# Tuning a nanobody against a BON domain-containing protein

Target, a BON domain-containing protein: MMTHESGKDPRSASRSKDREDLAQCIEGYIERRASGRIRDLHVVCSEDKIILQGRSRTYHAKQLAQEAALDLTDGHSLLANQIVVC

Starting nanobody (VHH): QVQLVESGGGLVQVGGSLRLSCVVSGSVHFKLPLGWYRQAPGKRREMVADISGPVDEKYAGSVKGRFTISRDNAKKTSYLQMNNVKPEDTGVYYCRLLTLYSYWGQGTQVTVSS

In silico complex, binder last:
Amino acid sequence: MMTHESGKDPRSASRSKDREDLAQCIEGYIERRASGRIRDLHVVCSEDKIILQGRSRTYHAKQLAQEAALDLTDGHSLLANQIVVC
Amino acid sequence: QVQLVESGGGLVQVGGSLRLSCVVSGSVHFKLPLGWYRQAPGKRREMVADISGPVDEKYAGSVKGRFTISRDNAKKTSYLQMNNVKPEDTGVYYCRLLTLYSYWGQGTQVTVSS
Repeated sequence: MMTHESGKDPRSASRSKDREDLAQCIEGYIERRASGRIRDLHVVCSEDKIILQGRSRTYHAKQLAQEAALDLTDGHSLLANQIVVC
Repeated sequence: QVQLVESGGGLVQVGGSLRLSCVVSGSVHFKLPLGWYRQAPGKRREMVADISGPVDEKYAGSVKGRFTISRDNAKKTSYLQMNNVKPEDTGVYYCRLLTLYSYWGQGTQVTVSS
């Protein structure tokens, strides 16, 4: 990776893309693992945290989403399951 | 500390085959999403294939049907089988392990000659 002028840190931009790529990967895996039962599913990845957002009718589906996300982490990330059961 | 080491690059004739390897070492779960990327001179690095979770393989359109990504969890190794190679496949091939802080290998050169 080469640095760019314009005041932006290329490594910071690369990390943002990595987090977006990971979030999309986790979303896809959750959709398959929970059989699409998480509505408005959205995954947010920050520097040290992975946040699951969405709505579910059952705690079982919320639990499946959490298990799916944990399968795709390296053990150094905090997982916050904010899926609402309603 | 995590290291990715690619190997298997070299000179290959148009229409030929080549298999690239990426060995992952260090304190990391190998089931993390893993991908192969390439960069030709003067071009941007592009995704070639990735494998994430137990069921998702994705391929760039230009390599679909010719390249196959696979993973051997016991050996912590990913393979990229390149068949029916074309001149546009020439470039440096990189392995990427996707976490919150992606790990990249140093790359292996593939050169397709007539």

The site combined a helical face of the target, including Asp18, Asp21, Leu22, Cys25, Tyr29, Arg32 and Asp71 to Thr73, with loop and strand residues around Glu47 and Ser77. At the start, the nanobody's CDR1 lay against Cys25 and Asp71 to Thr73, and CDR2 reached Tyr29 and Arg32. CDR3 covered Leu22, with its Arg96 forming salt bridges to Asp18 and Asp21.

All structures and binding changes here were computed, not measured. Numbering is sequential along each chain, with no antibody scheme. Substitutions were always in the nanobody, and each trial was compared with the incumbent, the best design up to that point.

## Leu32Thr + Leu98Asp

The modelled interaction got weaker, and the variant could not be placed reliably. Leu32 in CDR1 had rested on the target's Leu72 and Thr73, and Leu98 in CDR3 on Asp18, Asp21 and Leu22. Both substitutions removed hydrophobic surface, and Asp98 probably also brought negative charge close to the target's aspartates.

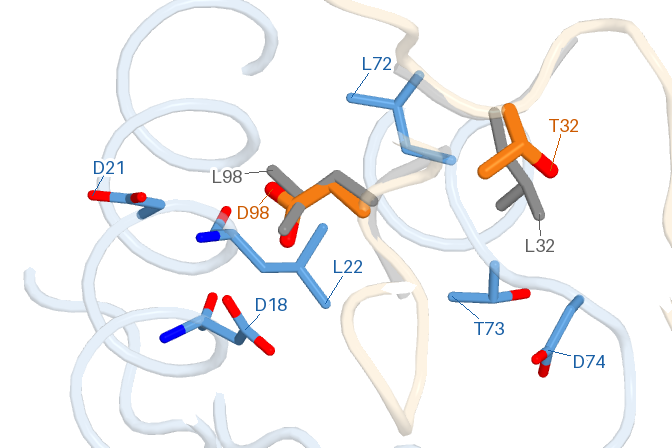
Leu32Thr + Leu98Asp laid onto the earlier pose near Asp18, Asp21, Leu22, Leu72 and Thr73, with old side chains gray, new ones orange and target residues blue. Dashes in these pictures mark polar contacts in a single prediction; some don't hold up in repeat predictions, and the text doesn't count them.

## Tyr101Phe + Ser102Phe

This CDR3 pair also weakened the modelled interaction. Tyr101 had leaned on the target's Arg15, while Ser102 hydrogen-bonded to Asp18 through both backbone and side chain. No dependable pose emerged, but losing the serine hydroxyl and adding a bulky ring beside a carboxylate was a plausible cost.

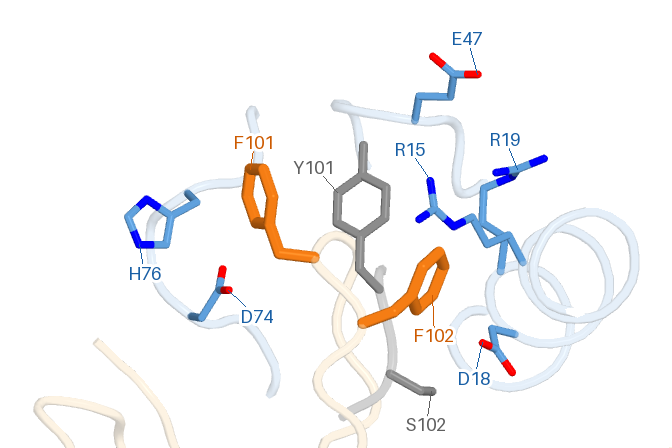
Tyr101Phe + Ser102Phe with the target's Arg15, Asp18 and Glu47.

## His29Ser + Pro54Leu

The modelled interaction grew stronger, and this variant became the incumbent. In CDR1, His29 had only grazed the target's Thr73, whereas the smaller Ser29 settled against Leu72. In CDR2, Pro54 had packed against the target's Tyr29, while Leu54 merely brushed Cys25 and Arg32.

The pose shifted: the nanobody's Lys31 met Tyr29, its Thr99 hydrogen-bonded to Asp74, and its Leu32 left Thr73. A smaller residue or a freer backbone may have allowed better seating, but neither substitution was tested alone.

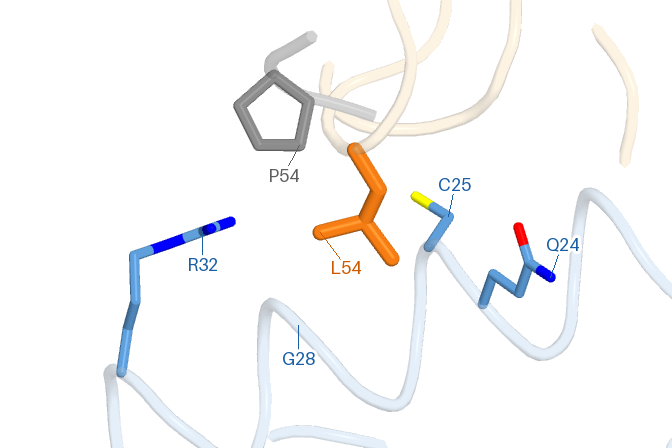
Pro54Leu near the target's Cys25 and Arg32, with the old binder laid onto the new pose.

## Lys58Arg + Ser102His

Here the modelled interaction became much weaker, with no trustworthy pose. Lys58 in CDR2 had sat near the target's Lys17, and arginine preserved that like-charge pairing. Ser102 had no stable contact in this incumbent, so the old contacts did little to explain such a large drop.

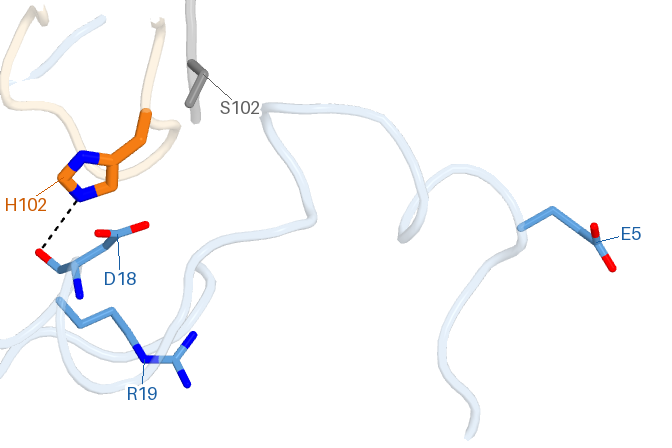
Ser102His with the target's Asp18 and Arg19.

## Leu100His

This single CDR3 substitution strengthened the modelled interaction and was carried forward. Leu100 had packed against the target's Leu22, Cys45, Asp48, Lys49, Ile50 and Ser77. His100 lay against Arg19, Leu22, Glu47 and Asp48, and hydrogen-bonded to the Glu47 backbone. Histidine can both pack and hydrogen-bond, which probably suited a patch where hydrophobic side chains met an acidic loop.

The pose moved too. The nanobody's Ser29 traded packing on Leu72 for a hydrogen bond to its backbone and contact with Thr73. Lys31 left Tyr29 for a salt bridge with Asp71, and Thr99 lost its bond to Asp74.

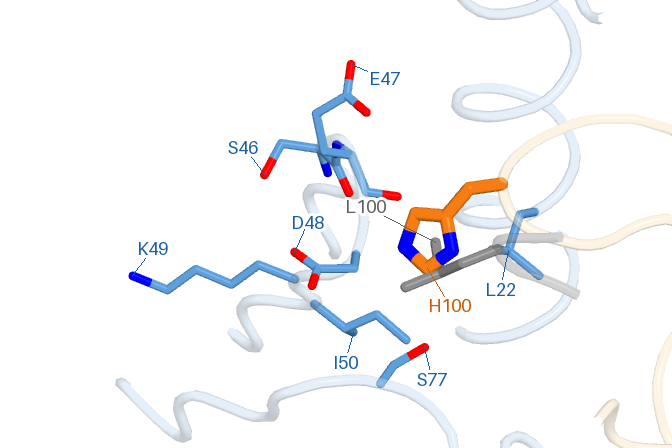
Leu100His with the target's Leu22, Glu47, Asp48 and Ser77.

## Leu32Ile + His100Leu

A much weaker modelled interaction followed. Ile32 touched the target's Leu72 just as leucine had. Leu100 packed broadly but could not supply histidine's hydrogen bond to Glu47, making it the likelier culprit. In the shifted pose, the nanobody's Ser29 bonded to the backbone of Asp71 instead of Leu72, and new contacts from Lys31 to Tyr29 and Thr99 to Asp74 did not compensate.

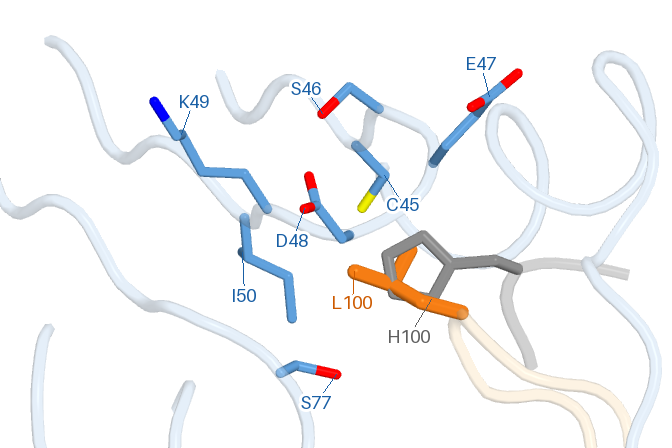
His100Leu beside the target's Cys45 to Ile50 and Ser77.

## Leu32Ile + Pro33Phe

With this CDR1 pair the modelled interaction got stronger, giving a new incumbent. Where Leu32 had touched only the target's Leu72, Ile32 now reached Leu22, Cys25, Leu72 and Thr73. Phe33 kept proline's contact with Cys25, and His100 gained packing on Lys49 and a hydrogen bond to Ser77.

The pair seemed to fill the largely hydrophobic patch better. Ile32 had not reached that far in the previous trial, so its fit may have depended on Phe33, His100 or both.

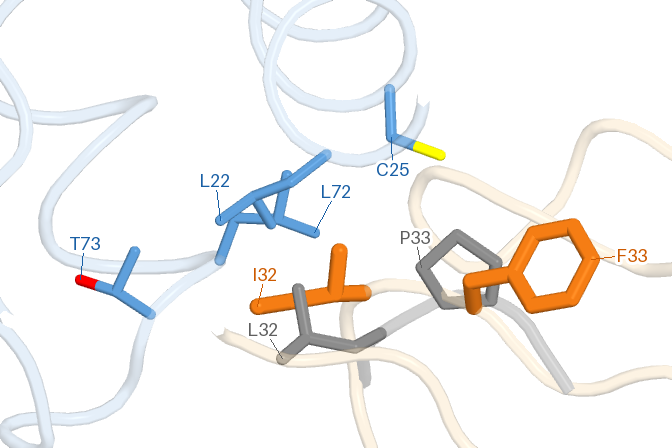
Leu32Ile + Pro33Phe with the target's Leu22, Cys25, Leu72 and Thr73.

## His100Leu + Ser102Val

The modelled interaction weakened sharply, and no reliable pose was found. In the incumbent, His100 hydrogen-bonded to the target's Ser77 and the backbone of Ser46 and Glu47, while Ser102 again bonded to Asp18. Neither aliphatic side chain could make such bonds, which probably loosened CDR3.

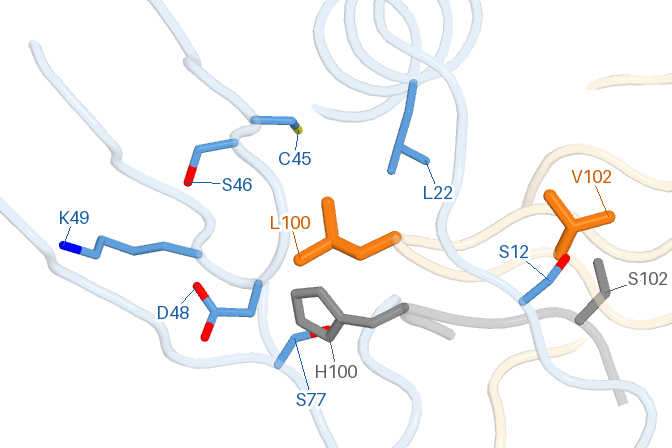
His100Leu + Ser102Val near the target's Leu22, Ser46, Asp48 and Ser77.

## Gly53Leu + Val55Gly

These CDR2 substitutions left the modelled interaction far weaker and the pose uncertain. The Gly53 backbone had hydrogen-bonded to the target's Arg32, which Val55 only skimmed. Glycine permits backbone angles that other residues resist, so moving it along the loop may have changed the loop's shape.

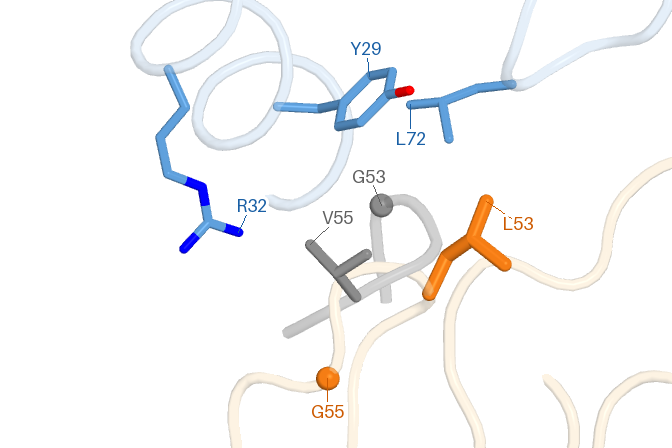
Gly53Leu + Val55Gly with the target's Tyr29, Arg32 and Leu72.

## Ser52Asn + Tyr101Arg

The result was a far weaker modelled interaction. Asn52 in CDR2 packed against the target's Cys25, which serine had hardly touched. However, Tyr101 had been hydrogen-bonding to Glu47, and Arg101 only grazed Asp18, forming no salt bridge despite the nearby acids. As the pose shifted, the nanobody's Ser29 left Thr73, Lys31 left Leu72, and His100 left Leu22.

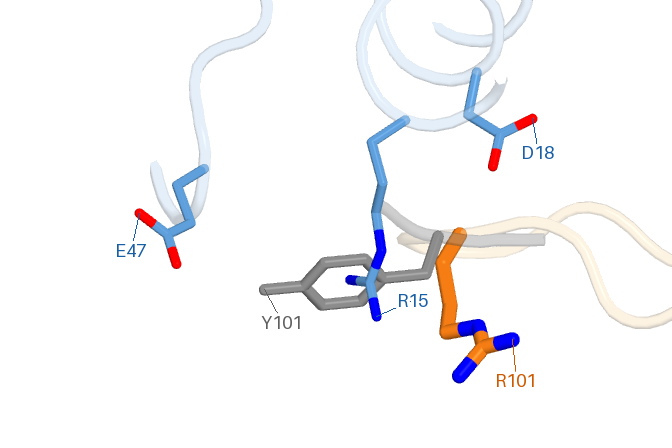
Tyr101Arg with the target's Arg15, Asp18 and Glu47.

## Val28Gly + His100Leu

Again the modelled interaction got much weaker. Val28 in CDR1 had lightly touched the target's His76, and glycine made no lasting contact. Leu100 only skimmed the patch where histidine had packed and hydrogen-bonded, probably the larger loss. The nanobody shifted, its Ser29 and Lys31 giving up Leu72 and Thr73, although Ser29 found Asp74 and Asp56 met Arg32.

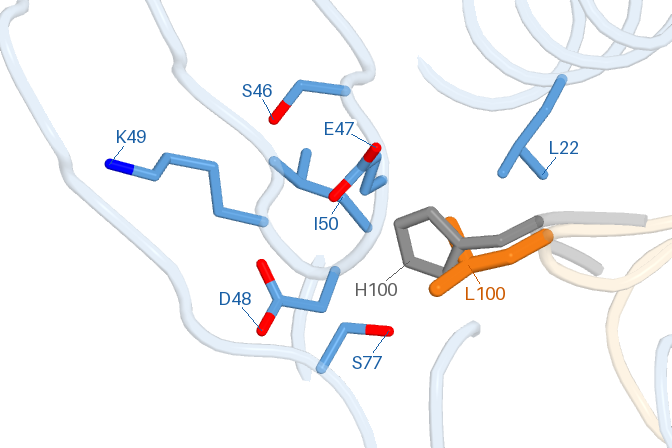
His100Leu with the target's Leu22, Ser46 to Ile50 and Ser77.

## Gly53Leu + Tyr101Arg

Together these greatly weakened the modelled interaction. Leu53 kept the backbone bond to the target's Arg32, so that bond was not sufficient by itself. Arg101 again replaced tyrosine's bond to Glu47 with a faint touch on Asp18. In the altered pose, His100 gained contact with the target's His76, but Ser29 and Lys31 lost their hold on Leu72 and Thr73.

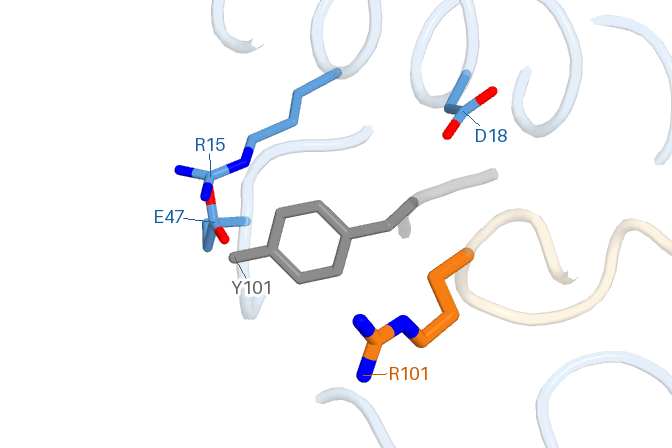
Tyr101Arg near the target's Arg15, Asp18 and Glu47.

## Val28Gly + Val55Gly

The modelled interaction came out far weaker. The valines had made only glancing contacts with the target's His76 and Arg32, and the glycines made no steady ones. Those small losses hardly explained the drop. Added flexibility in CDR1 and CDR2 may have mattered more, since the pose moved and Ser29 and Lys31 again slipped off Leu72 and Thr73.

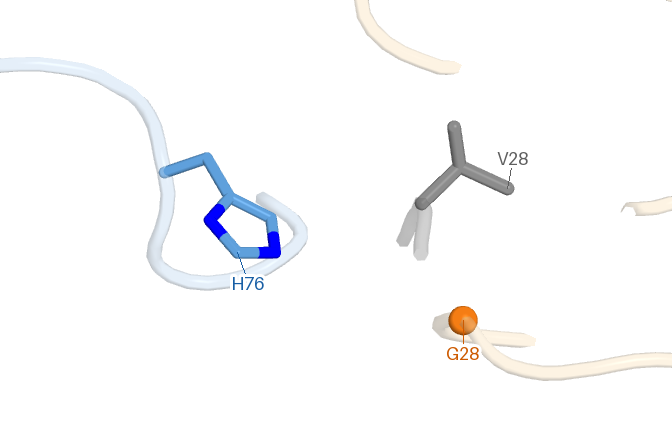
Val28Gly beside the target's His76.

## Gly53Val + Tyr101Phe

This pair made the modelled interaction much weaker. Val53 lost the backbone bond to the target's Arg32 and just brushed Leu72. Phe101, lacking tyrosine's hydroxyl, lost the bond to Glu47 and scarcely reached Asp18. Either could have driven the pose shift, which cost the same CDR1 contacts with Leu72 and Thr73.

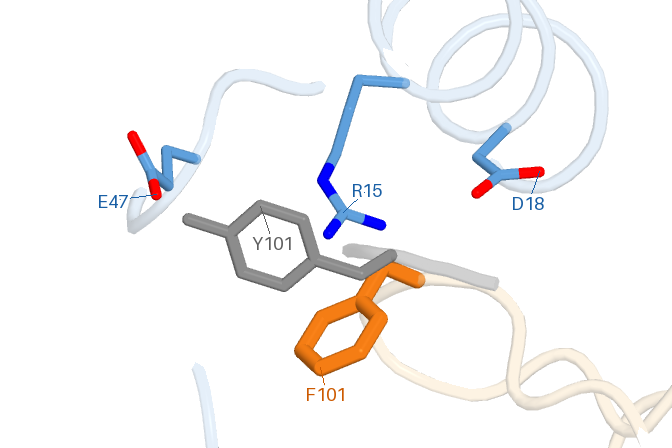
Tyr101Phe with the target's Arg15, Asp18 and Glu47.

## Ser27Asn + Leu98Tyr

A large weakening of the modelled interaction left no credible pose. Ser27 in CDR1 had been at the margin, near the target's His76, while Leu98 packed against Asp18 and Asp21. Tyrosine may have been too bulky against that helix, though Asn27 could not be ruled out.

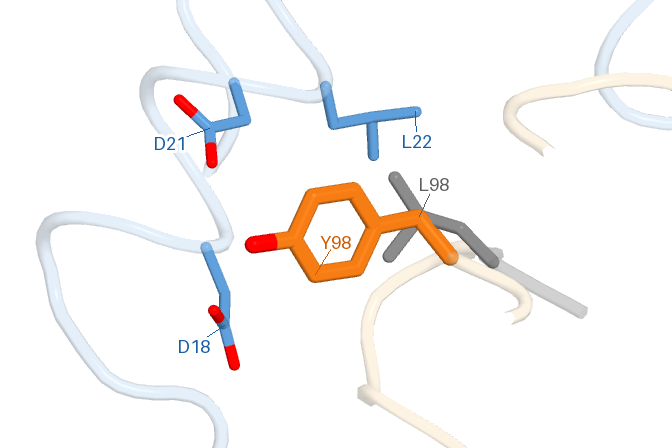
Leu98Tyr with the target's Asp18, Asp21 and Leu22.

## Tyr101Leu + Tyr103Met

Replacing these CDR3 tyrosines weakened the modelled interaction greatly, and the variant had no dependable placement. Leu101 could not reproduce the hydroxyl's bond to the target's Glu47. Tyr103 had no steady target contact, so any effect there may have come through loop shape.

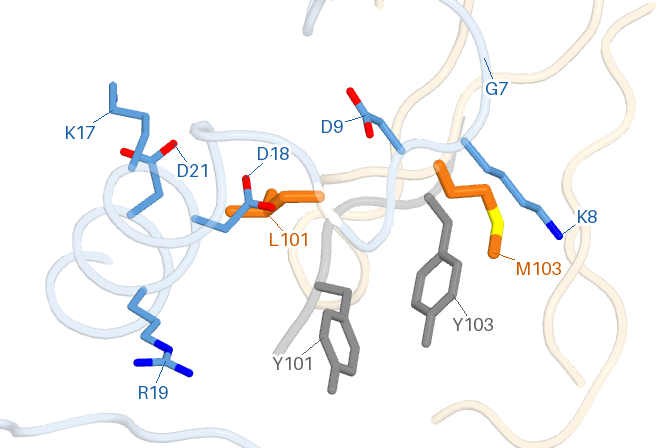
Tyr101Leu + Tyr103Met laid onto the earlier pose, near the target's Lys17, Asp18, Arg19 and Asp21.

## Gly53Asp

On its own, this substitution made the modelled interaction far weaker. An aspartate near the target's Arg32 could in principle form a salt bridge, but Asp53 made no stable contact and glycine's backbone bond disappeared. The nanobody's Ser29 and Lys31 also lost Leu72 and Thr73. Taken with the leucine and valine variants, this suggested that the position needed glycine's small size or backbone freedom.

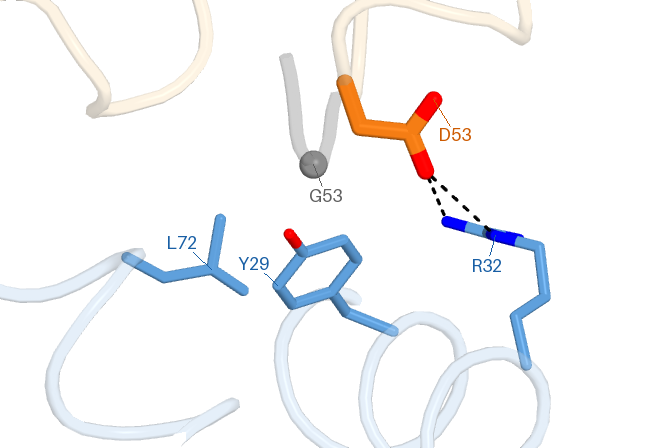
Gly53Asp with the target's Tyr29, Arg32 and Leu72.

## The final design

The best design carried His29Ser + Leu32Ile + Pro33Phe + Pro54Leu + Leu100His. Its modelled interaction was much stronger than that of the start, although the predicted interface was only moderately confident.

Final nanobody: QVQLVESGGGLVQVGGSLRLSCVVSGSVSFKIFLGWYRQAPGKRREMVADISGLVDEKYAGSVKGRFTISRDNAKKTSYLQMNNVKPEDTGVYYCRLLTHYSYWGQGTQVTVSS

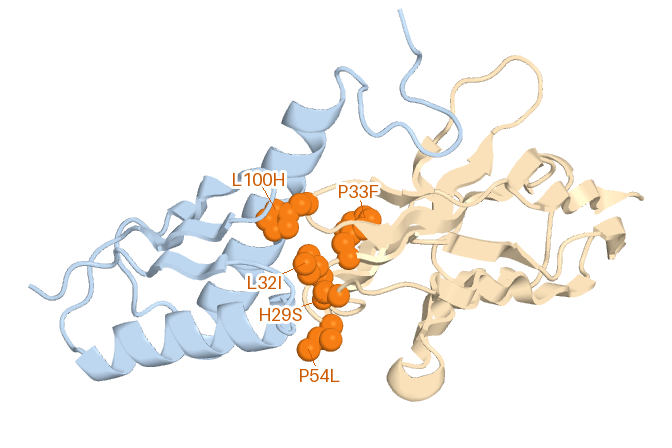
The whole final complex, with the target pale blue, the nanobody pale orange and side chains differing from the start as orange spheres.

## What this target wants from a binder

The predictions favored hydrophobic packing bordered by well-placed polar groups. In CDR1, that meant Ile32 and Phe33 over the target's patch of Leu22, Cys25, Leu72 and Thr73. Beside them, a small Ser29 bonded to the Leu72 backbone, and a positive Lys31 paired with Asp71 and Asp74. In CDR2, Gly53 offered its backbone to Arg32, and Leu54 ended up against the target's Tyr29.

In CDR3, the favored arrangement had Arg96 and Leu98 against the target's Asp18 and Asp21, with the hydroxyls of Tyr101 and Ser102 serving Glu47 and Asp18. His100 both packed and hydrogen-bonded around Ser46, Glu47 and Ser77.

The clearest lessons, each supported by a single substitution, were to prefer histidine over leucine at nanobody position 100 and to keep glycine at 53. Paired substitutions also argued against removing the hydroxyls at 101 and 102, putting an acid or a large ring at 98, and replacing the valines at 28 and 55 with glycine. Complementary charge was not enough in these predictions: neither Asp53 nor Arg101 formed a salt bridge.